The target is an HD domain-containing protein from Bacillota.

Target sequence: MRTKADRIKAFRNIVGKMIPDGMYRRMLQDDYFEAPASATHHGNFPGGLYDHSEMVALTLVSMTKRMELKWDRPESPYIIGFLHDYCKVDQYTQNEQGEYVYNGETLLRGHGDKSAILLLKEMRLTDEELICIRYHMGAYEGSEMWNNLGTAIKKYPNVLWTHTADMYASHILGF

Starting minibinder sequence: MKVIDDFKEQLEEIKKEKDIKKIFRLFRKAFIETANKIGEGNEKDKRRGFWMLSVLLFKMLHYLLIVEAQ

A model of the two together, with the target as the first chain:
């Protein structure tokens, strides 16, 4: 099992300078590299958020190479993959038994919207990156947003590739 | 959905190709064409169509990665 230091080293090796220093400092402050990805399922352990996000990033990079996907900038699959689930940095806390439970004290709620808000405070995103992160839940978006999802996919087809990479990492690779 | 059925048929034809790089290029092309057709539909068909497309992309990607590893 990887340590926090191992995850940080892997992150810096993979992304290099694609992530601005201000965002990296925020990731350390938010304990991104030790947060879980869920309370009960895949990634329900220290560092599960990072492990899932790394796998999504690497899957999306692999898809990009094999299918020659076009991104507005070459950093996009790395940025999207590593940061799409940033909303989870404060979503869970541990009870007295050490079990992960929902954090009832958060002021920002949600998934894609929350991730976008948190990231835009520390870094710039292209429109494509923002929309891919906003709609990464794909089929699990609320019904009110389905008209917008179709428009988003039509304008930015990589929204659907982002969702697919997320599904693949979770369901096939177990992360 | 006719658009999804057509895409499934395209995927089966694509699988007959022997050149793995050509298979990935044809897969990307079929995806783009299908996504555009779904996006021209009404609200209900877009929701259903993009969900079904996502499942097929996931399955096809998994199949191709297994084939490539052999």
């Amino acid at each position: 099992m990887r340590t926090k230091a191992d995850r940080i080293k892997a992150f810096r090796n993979i992304v290099g300078k694609m992530i601005p220093d201000g965002m990296y400092r925020r990731m350390l402050q938010d304990d991104y590299f030790e947060a879980p990805a869920s309370a009960t399922h895949h990634g329900n352990f220290p560092g599960g958020l990072y492990d899932h996000s790394e796998m999504v990033a690497l899957t999306l990079v692999s898809m990009t190479k094999r299918m020659e996907l076009k991104w507005d900038r070459p950093e996009s699959p790395y940025i999207i993959g590593f940061l799409h689930d940033y909303c989870k940095v404060d979503q869970y806390t541990q009870n007295e038994q050490g079990e992960y439970v929902y954090n009832g004290e958060t002021l920002l709620r949600g998934h894609g919207d929350k991730s976008a808000i948190l990231l835009l405070k520390e870094m710039r995103l292209t429109d494509e990156e923002l929309i891919c992160i906003r709609y990464h839940m794909g089929a699990y978006e609320g019904s009110e947003m389905w008209n917008n999802l179709g428009t988003a996919i039509k304008k930015y087809p990589n929204v659907l590739w982002t969702h697919t990479a997320d599904m693949y990492a979770s369901h096939i690779l177990g992360f | 959905m006719k658009v999804i059925d057509d895409f499934k048929e395209q995927l089966e034809e694509i699988k007959k190709e022997k050149d793995i790089k050509k298979i990935f290029r044809l897969f990307r092309k079929a995806f783009i064409e299908t996504a555009n057709k779904i996006g021209e539909g009404n609200e209900k068909d877009k929701r259903r169509g993009f969900w079904m497309l996502s499942v097929l992309l996931f399955k096809m990607l998994h199949y191709l990665l297994i084939v490539e590893a052999q």

All structures here, and all judgments of whether a mutation helps, harms or preserves binding, are computed rather than measured.

## Round 1: Phe50→Met

The binder mutation Phe50→Met gives weaker predicted binding than the starting design, which remains the baseline. Phe50, in the binder's third helix, rests against the target's Gly150 and Ile153, whereas the methionine variant cannot be placed reliably on the target. Glycine leaves an open patch on a helix surface, and a flat ring may cover it better than a flexible chain does.

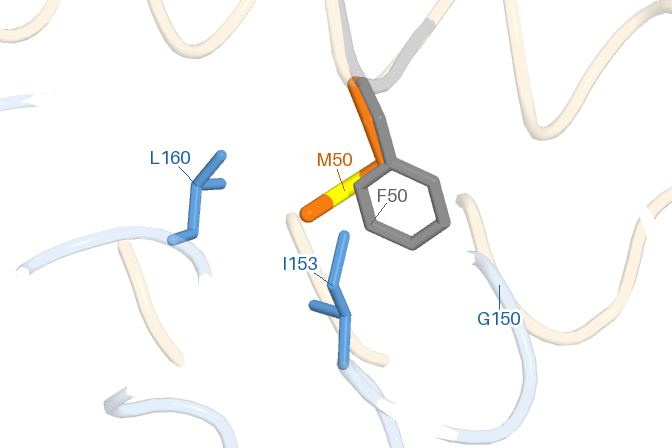
Phe50→Met laid onto the baseline pose, with the old side chain in gray, the new one in orange and target residues Gly150, Ile153 and Leu160 in blue. The close-ups each come from a single predicted structure, whose polar contacts are dashed; the description keeps to bonds found in a majority of the models.

## Round 2: Leu53→Met

Leu53→Met, one turn along the same helix, scores below the baseline and is dropped. The leucine touches the target's Leu160, but with methionine the binding arrangement becomes uncertain. Both side chains are hydrophobic, so leucine's branched shape may be what matters.

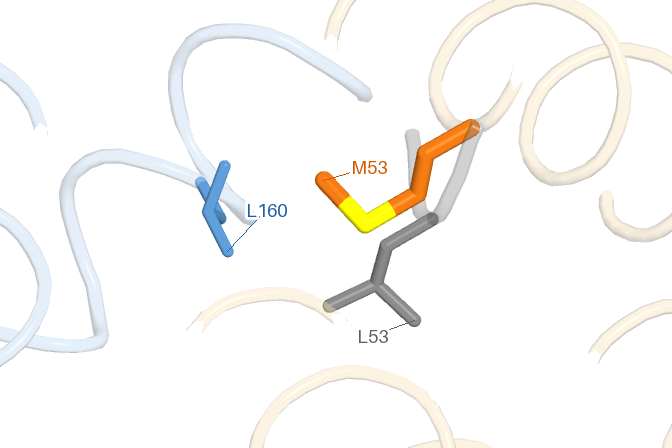
Leu53→Met beside the target's Leu160.

## Round 3: Leu61→Phe

Leu61→Phe brings a large predicted gain. From the third helix, leucine contacts the target's Met63 and Tyr168; phenylalanine keeps these partners and also reaches Met67. Aromatic rings pack well against methionine, and the larger side chain probably fills this hydrophobic patch more completely. The variant becomes the baseline.

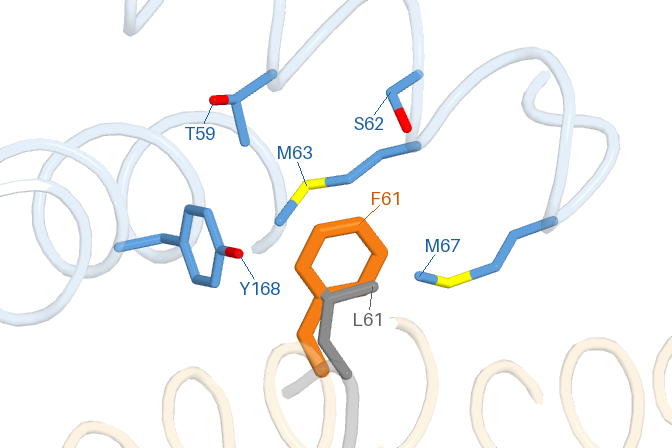
Leu61→Phe among target residues including Met63, Met67 and Tyr168.

## Round 4: Arg28→Met

With Arg28→Met, in the binder's second helix, predicted binding is much weaker. Either side chain lies against the target's Met67, Leu69 and Trp161, but only arginine donates a hydrogen bond to the backbone of Met67. Elsewhere, the binder's Phe58 loses contact with the target's His171. Packing alone seems insufficient here, and the hydrogen bond may help hold the helix in position. Arg28 stays.

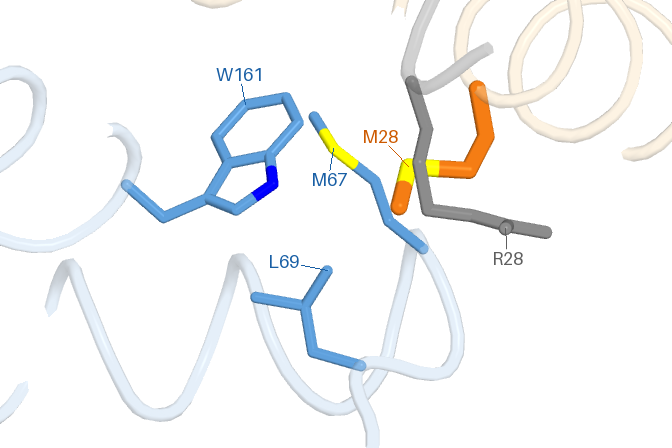
Arg28→Met with the target's Met67, Leu69 and Trp161.

## Round 5: Phe58→Val

Phe58→Val is expected to enhance affinity and is carried forward. At this third-helix position, valine gives up the ring's contact with the target's His171 while retaining Met167, Tyr168 and Ile172.

Other contacts form farther away. Binder Ala35 meets target Ile153, binder Glu40 makes a salt bridge with target Lys154, and binder Ser54 recovers the hydrogen bond to target His163 that it has in the starting design. A plausible reading is that the smaller side chain lets the binder settle more closely along the target.

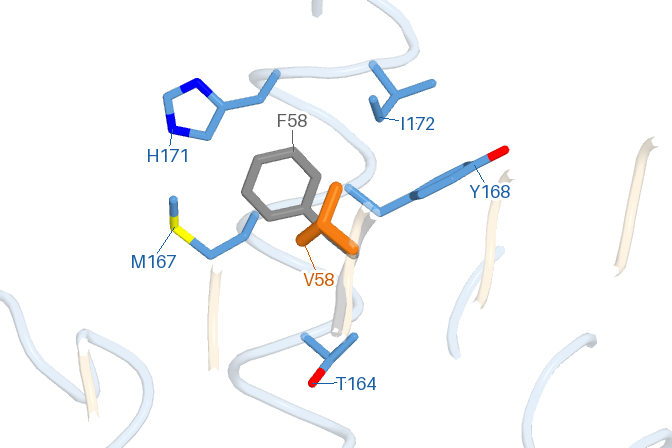
Phe58→Val near target residues including Met167, Tyr168, His171 and Ile172.

## Round 6: Glu43→Lys

Glu43→Lys leaves predicted binding essentially unchanged. The glutamate, near the start of the third helix, lies against the target's Asn147 and hydrogen-bonds to it, while lysine only grazes that residue. The bond apparently contributes little, as is common where water can compete for polar groups. The baseline keeps Glu43.

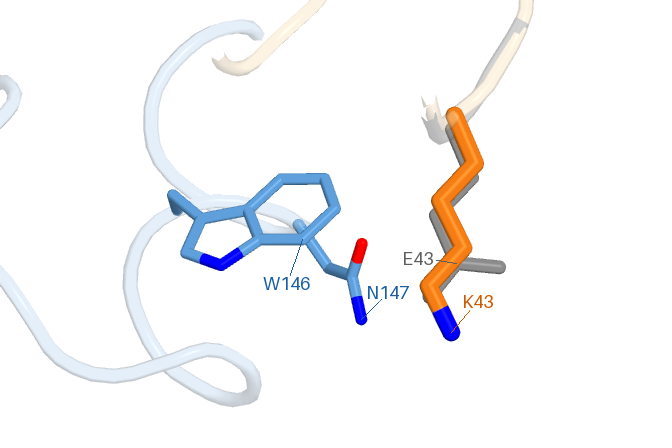
Glu43→Lys beside the target's Trp146 and Asn147.

## Round 7: Phe24→Tyr

Phe24→Tyr scores level with the baseline and is not adopted. Both rings extend from the second helix onto the target's Arg66 and Met67, so the added hydroxyl offers no evident advantage. Packing is lost between binder Ala35 and target Ile153, and between binder Glu68 and target Arg66, without a clear overall cost.

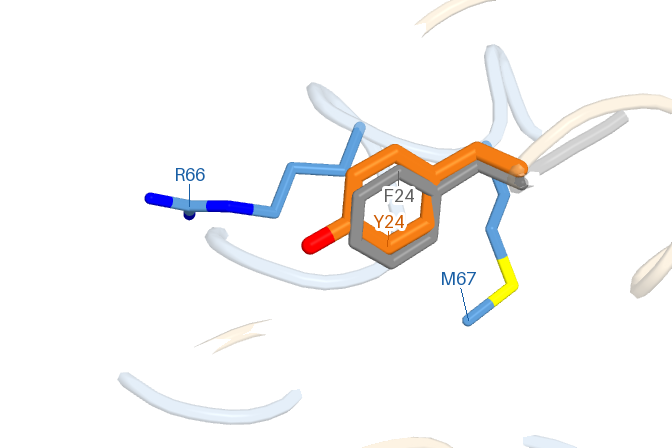
Phe24→Tyr with the target's Arg66 and Met67.

## Round 8: Asn36→His

Neither a predicted gain nor a loss follows from Asn36→His in the second helix. Asparagine sits at the fringe of the target's Ile153 and Lys154, and histidine makes fuller contact with Lys154. Leaning on a flexible lysine probably adds little, and Asn36 is retained.

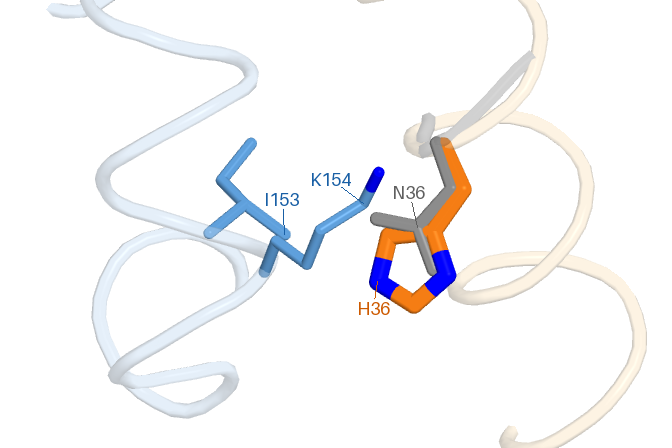
Asn36→His near the target's Ile153 and Lys154.

## Round 9: Leu65→Lys

Leu65→Lys causes a large predicted loss and is rejected. Near the end of the third helix, leucine lies against the target's Arg66 and Tyr168. The lysine variant yields no dependable model of the complex, so its contacts are unknown. Repulsion is a reasonable guess, because the mutation puts a positive charge beside the target's arginine.

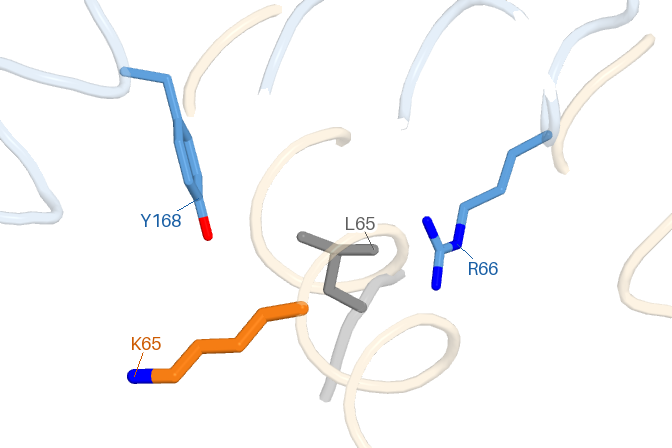
Leu65→Lys laid onto the baseline pose, with the target's Arg66 and Tyr168.

## Round 10: Trp51→Arg

Predicted binding is stronger with Trp51→Arg, which joins the baseline. In the third helix, tryptophan simply touches Ala139 in a target loop. Arginine preserves that contact, adds a hydrogen bond to the Ala139 backbone and extends to the neighboring Tyr140. Loops often expose backbone carbonyls, which may explain why a long hydrogen-bond donor suits this site better than a bulky ring.

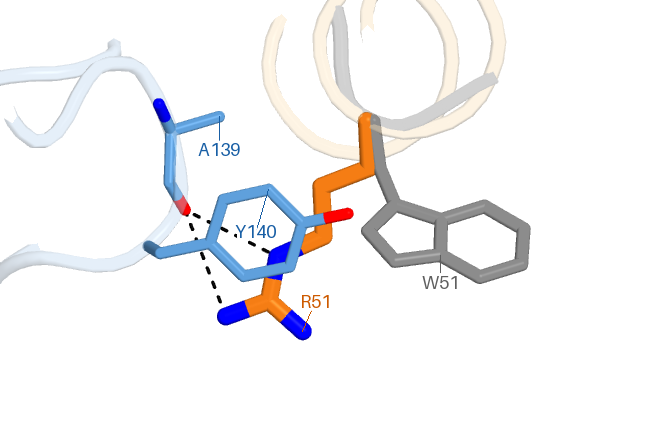
Trp51→Arg beside the target's Ala139 and Tyr140.

## Round 11: Phe31→Ala

Phe31→Ala scores above the baseline and is kept. This second-helix position touches the target's Trp161 both before and after the mutation, so the contacts do not explain the result. Removing the ring might relieve crowding against the large tryptophan, but that is conjecture.

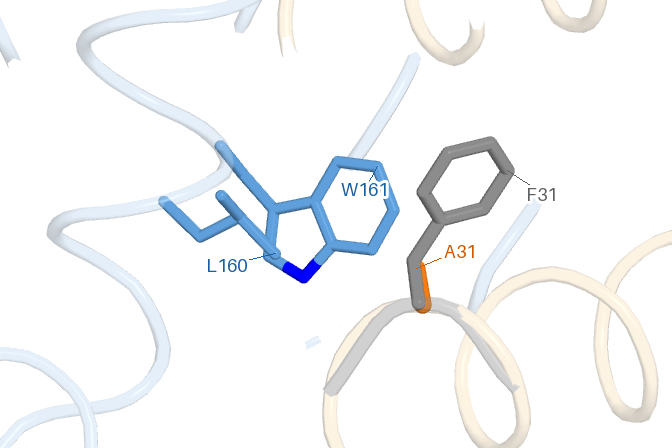
Phe31→Ala with the target's Leu160 and Trp161.

## Round 12: Ile32→Val

Ile32→Val is expected to leave affinity about where it is. From the second helix, isoleucine spans the target's Pro157 and Leu160, whereas the shorter valine reaches only Pro157. The contact with Leu160 appears dispensable from this position, and the baseline continues with Ile32.

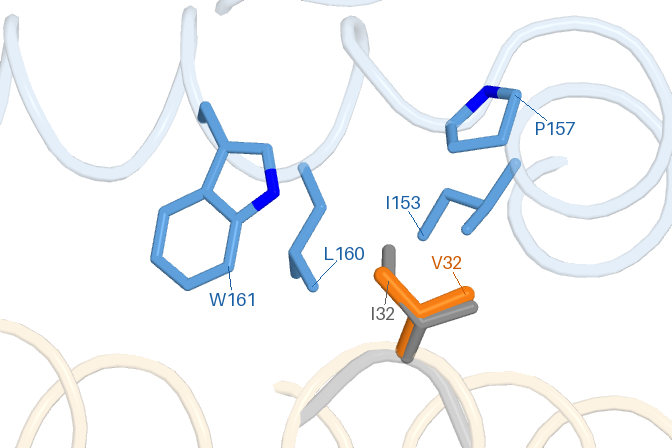
Ile32→Val among the target's Ile153, Pro157, Leu160 and Trp161.

## Round 13: Leu65→Gln

Leu65→Gln makes no appreciable difference to predicted binding, and leucine stays. In the current baseline, Leu65 rests on the target's Arg66; glutamine merely brushes that residue and the target's Ser62 and Tyr168. Close hydrophobic packing therefore seems optional here. Although the baseline has changed since round 9, tolerance of neutral glutamine suggests that lysine's charge is the difficulty in that round.

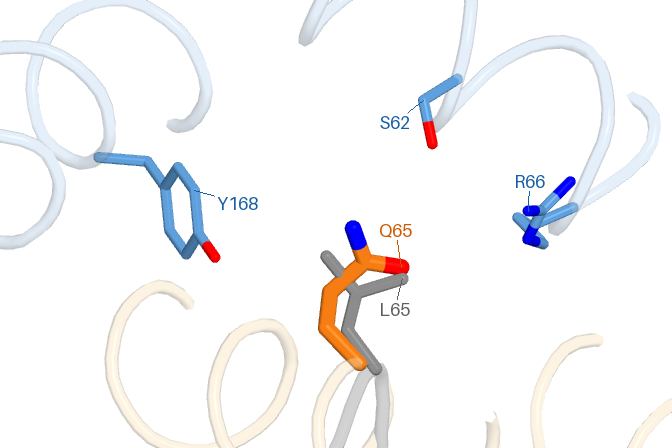
Leu65→Gln near the target's Ser62, Arg66 and Tyr168.

## Round 14: His62→Met

The His62→Met variant scores on a par with the baseline. Both side chains reach from the third helix to the target's Tyr168 and Ile172, but methionine lacks histidine's hydrogen bond to Tyr168. Either the bond is worth little or hydrophobic packing makes up for it. His62 is retained.

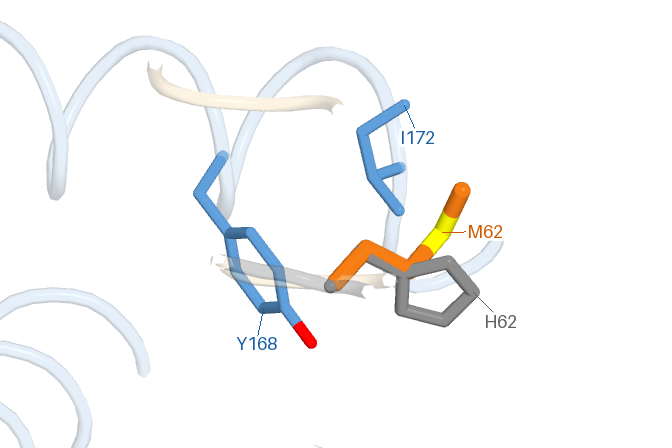
His62→Met beside the target's Tyr168 and Ile172.

## Round 15: Ile32→Glu

Predicted binding holds steady with Ile32→Glu. Glutamate stays against the target's Pro157 and trades Leu160 for Trp161, with which it forms a hydrogen bond. Meanwhile, binder Arg28 gains a hydrogen bond to the backbone of target Glu68, and binder Glu40 loses its salt bridge with target Lys154. These changes may offset one another. Taken with the valine result, they point to a tolerant position, which remains isoleucine.

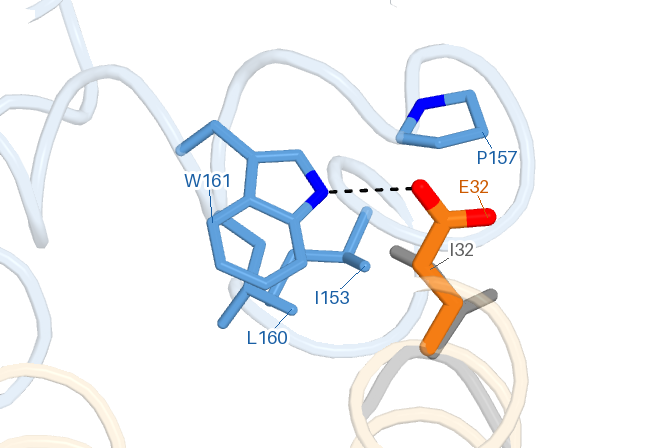
Ile32→Glu among the target's Ile153, Pro157, Leu160 and Trp161.

## Round 16: Leu57→His

Leu57→His, midway along the third helix, is predicted to be roughly neutral and is set aside. Leucine contacts the target's Leu160 and Trp161, while histidine keeps only Leu160. A hydrogen bond also appears between binder Glu43 and target Asn147, although round 6 gives little reason to value it highly. The histidine ring may supply enough packing to stand in for leucine.

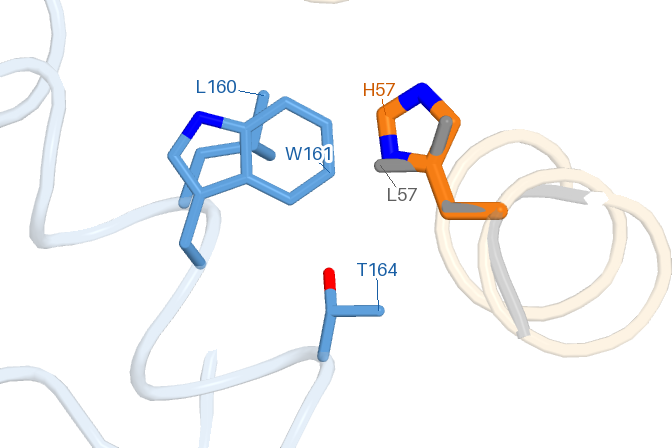
Leu57→His with the target's Leu160, Trp161 and Thr164.

## Round 17: Arg47→Phe

Arg47→Phe scores about the same as the baseline. Either residue at this third-helix position lies against the target's Trp146. Arginine and phenylalanine can both present a flat face to an indole ring, so covering the tryptophan may matter more than charge. Arg47 remains.

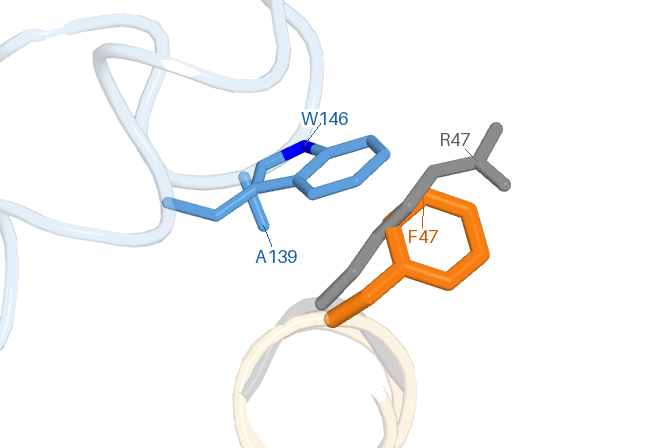
Arg47→Phe near the target's Ala139 and Trp146.

## Round 18: Lys46→Ala

Lys46→Ala is expected to reduce affinity sharply and is discarded. Early in the third helix, lysine runs alongside the target's Asn147 and hydrogen-bonds to its backbone. Alanine's side chain can make no such bond, and the variant's placement on the target is too uncertain to interpret. As with Arg28 of the binder, the likely explanation is the removal of an anchor to the target backbone.

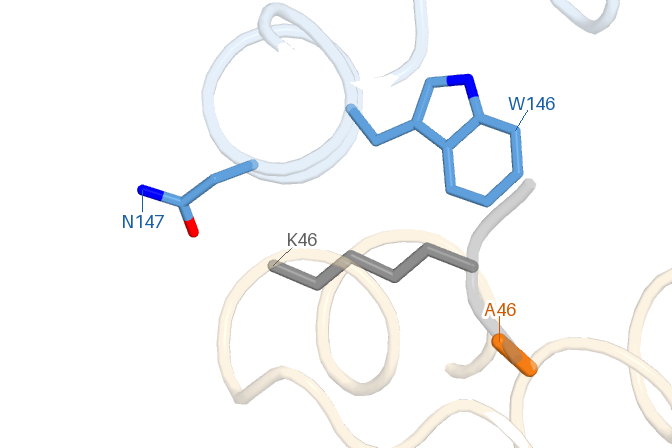
Lys46→Ala beside the target's Trp146 and Asn147.

## The final design

The best design in the series is the baseline set in round 11, which combines Phe31→Ala, Trp51→Arg, Phe58→Val and Leu61→Phe. Its predicted binding is much stronger than that of the starting design, and its interface is modeled with confidence.

Final sequence: MKVIDDFKEQLEEIKKEKDIKKIFRLFRKAAIETANKIGEGNEKDKRRGFRMLSVLLVKMFHYLLIVEAQ

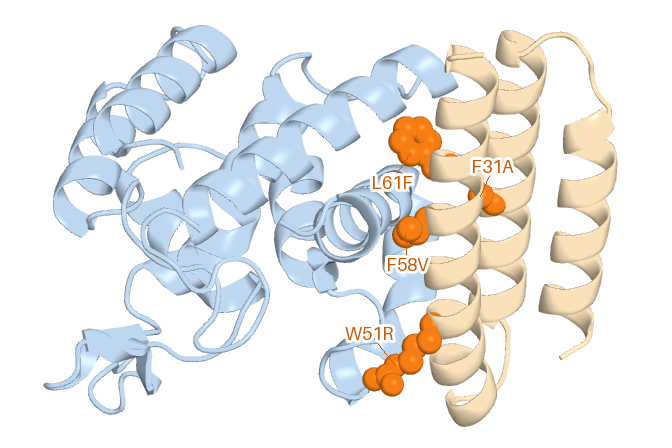
The whole final complex, with the target in pale blue, the binder in pale orange and the side chains that differ from the start as orange spheres.

## What the target wants from a binder

The predictions favor a binder whose second and third helices cover the target's hydrophobic helical surface with side chains of well-matched size. An aromatic ring is preferred at binder position 61, against the target's Met63, Met67 and Tyr168, and at position 50, over the target's Leu149, Gly150 and Ile153. Smaller residues do better than phenylalanine elsewhere: alanine at 31, facing the target's Trp161, and valine at 58, facing its Met167, Tyr168 and Ile172.

Around this core, the predictions favor long, basic side chains that hydrogen-bond to the target backbone. The binder's Arg28, Lys46 and Arg51 do so with the target's Met67, Asn147 and Ala139, respectively. Binder positions 24, 32, 36, 43, 47, 57 and 62 accept the substitutions tried without clear benefit or harm, and position 65 accepts leucine or glutamine.

The changes to avoid, on these predictions, are removing the hydrogen-bond donors at binder positions 28 and 46, substituting methionine at 50 or 53, and placing lysine at 65, next to the target's Arg66.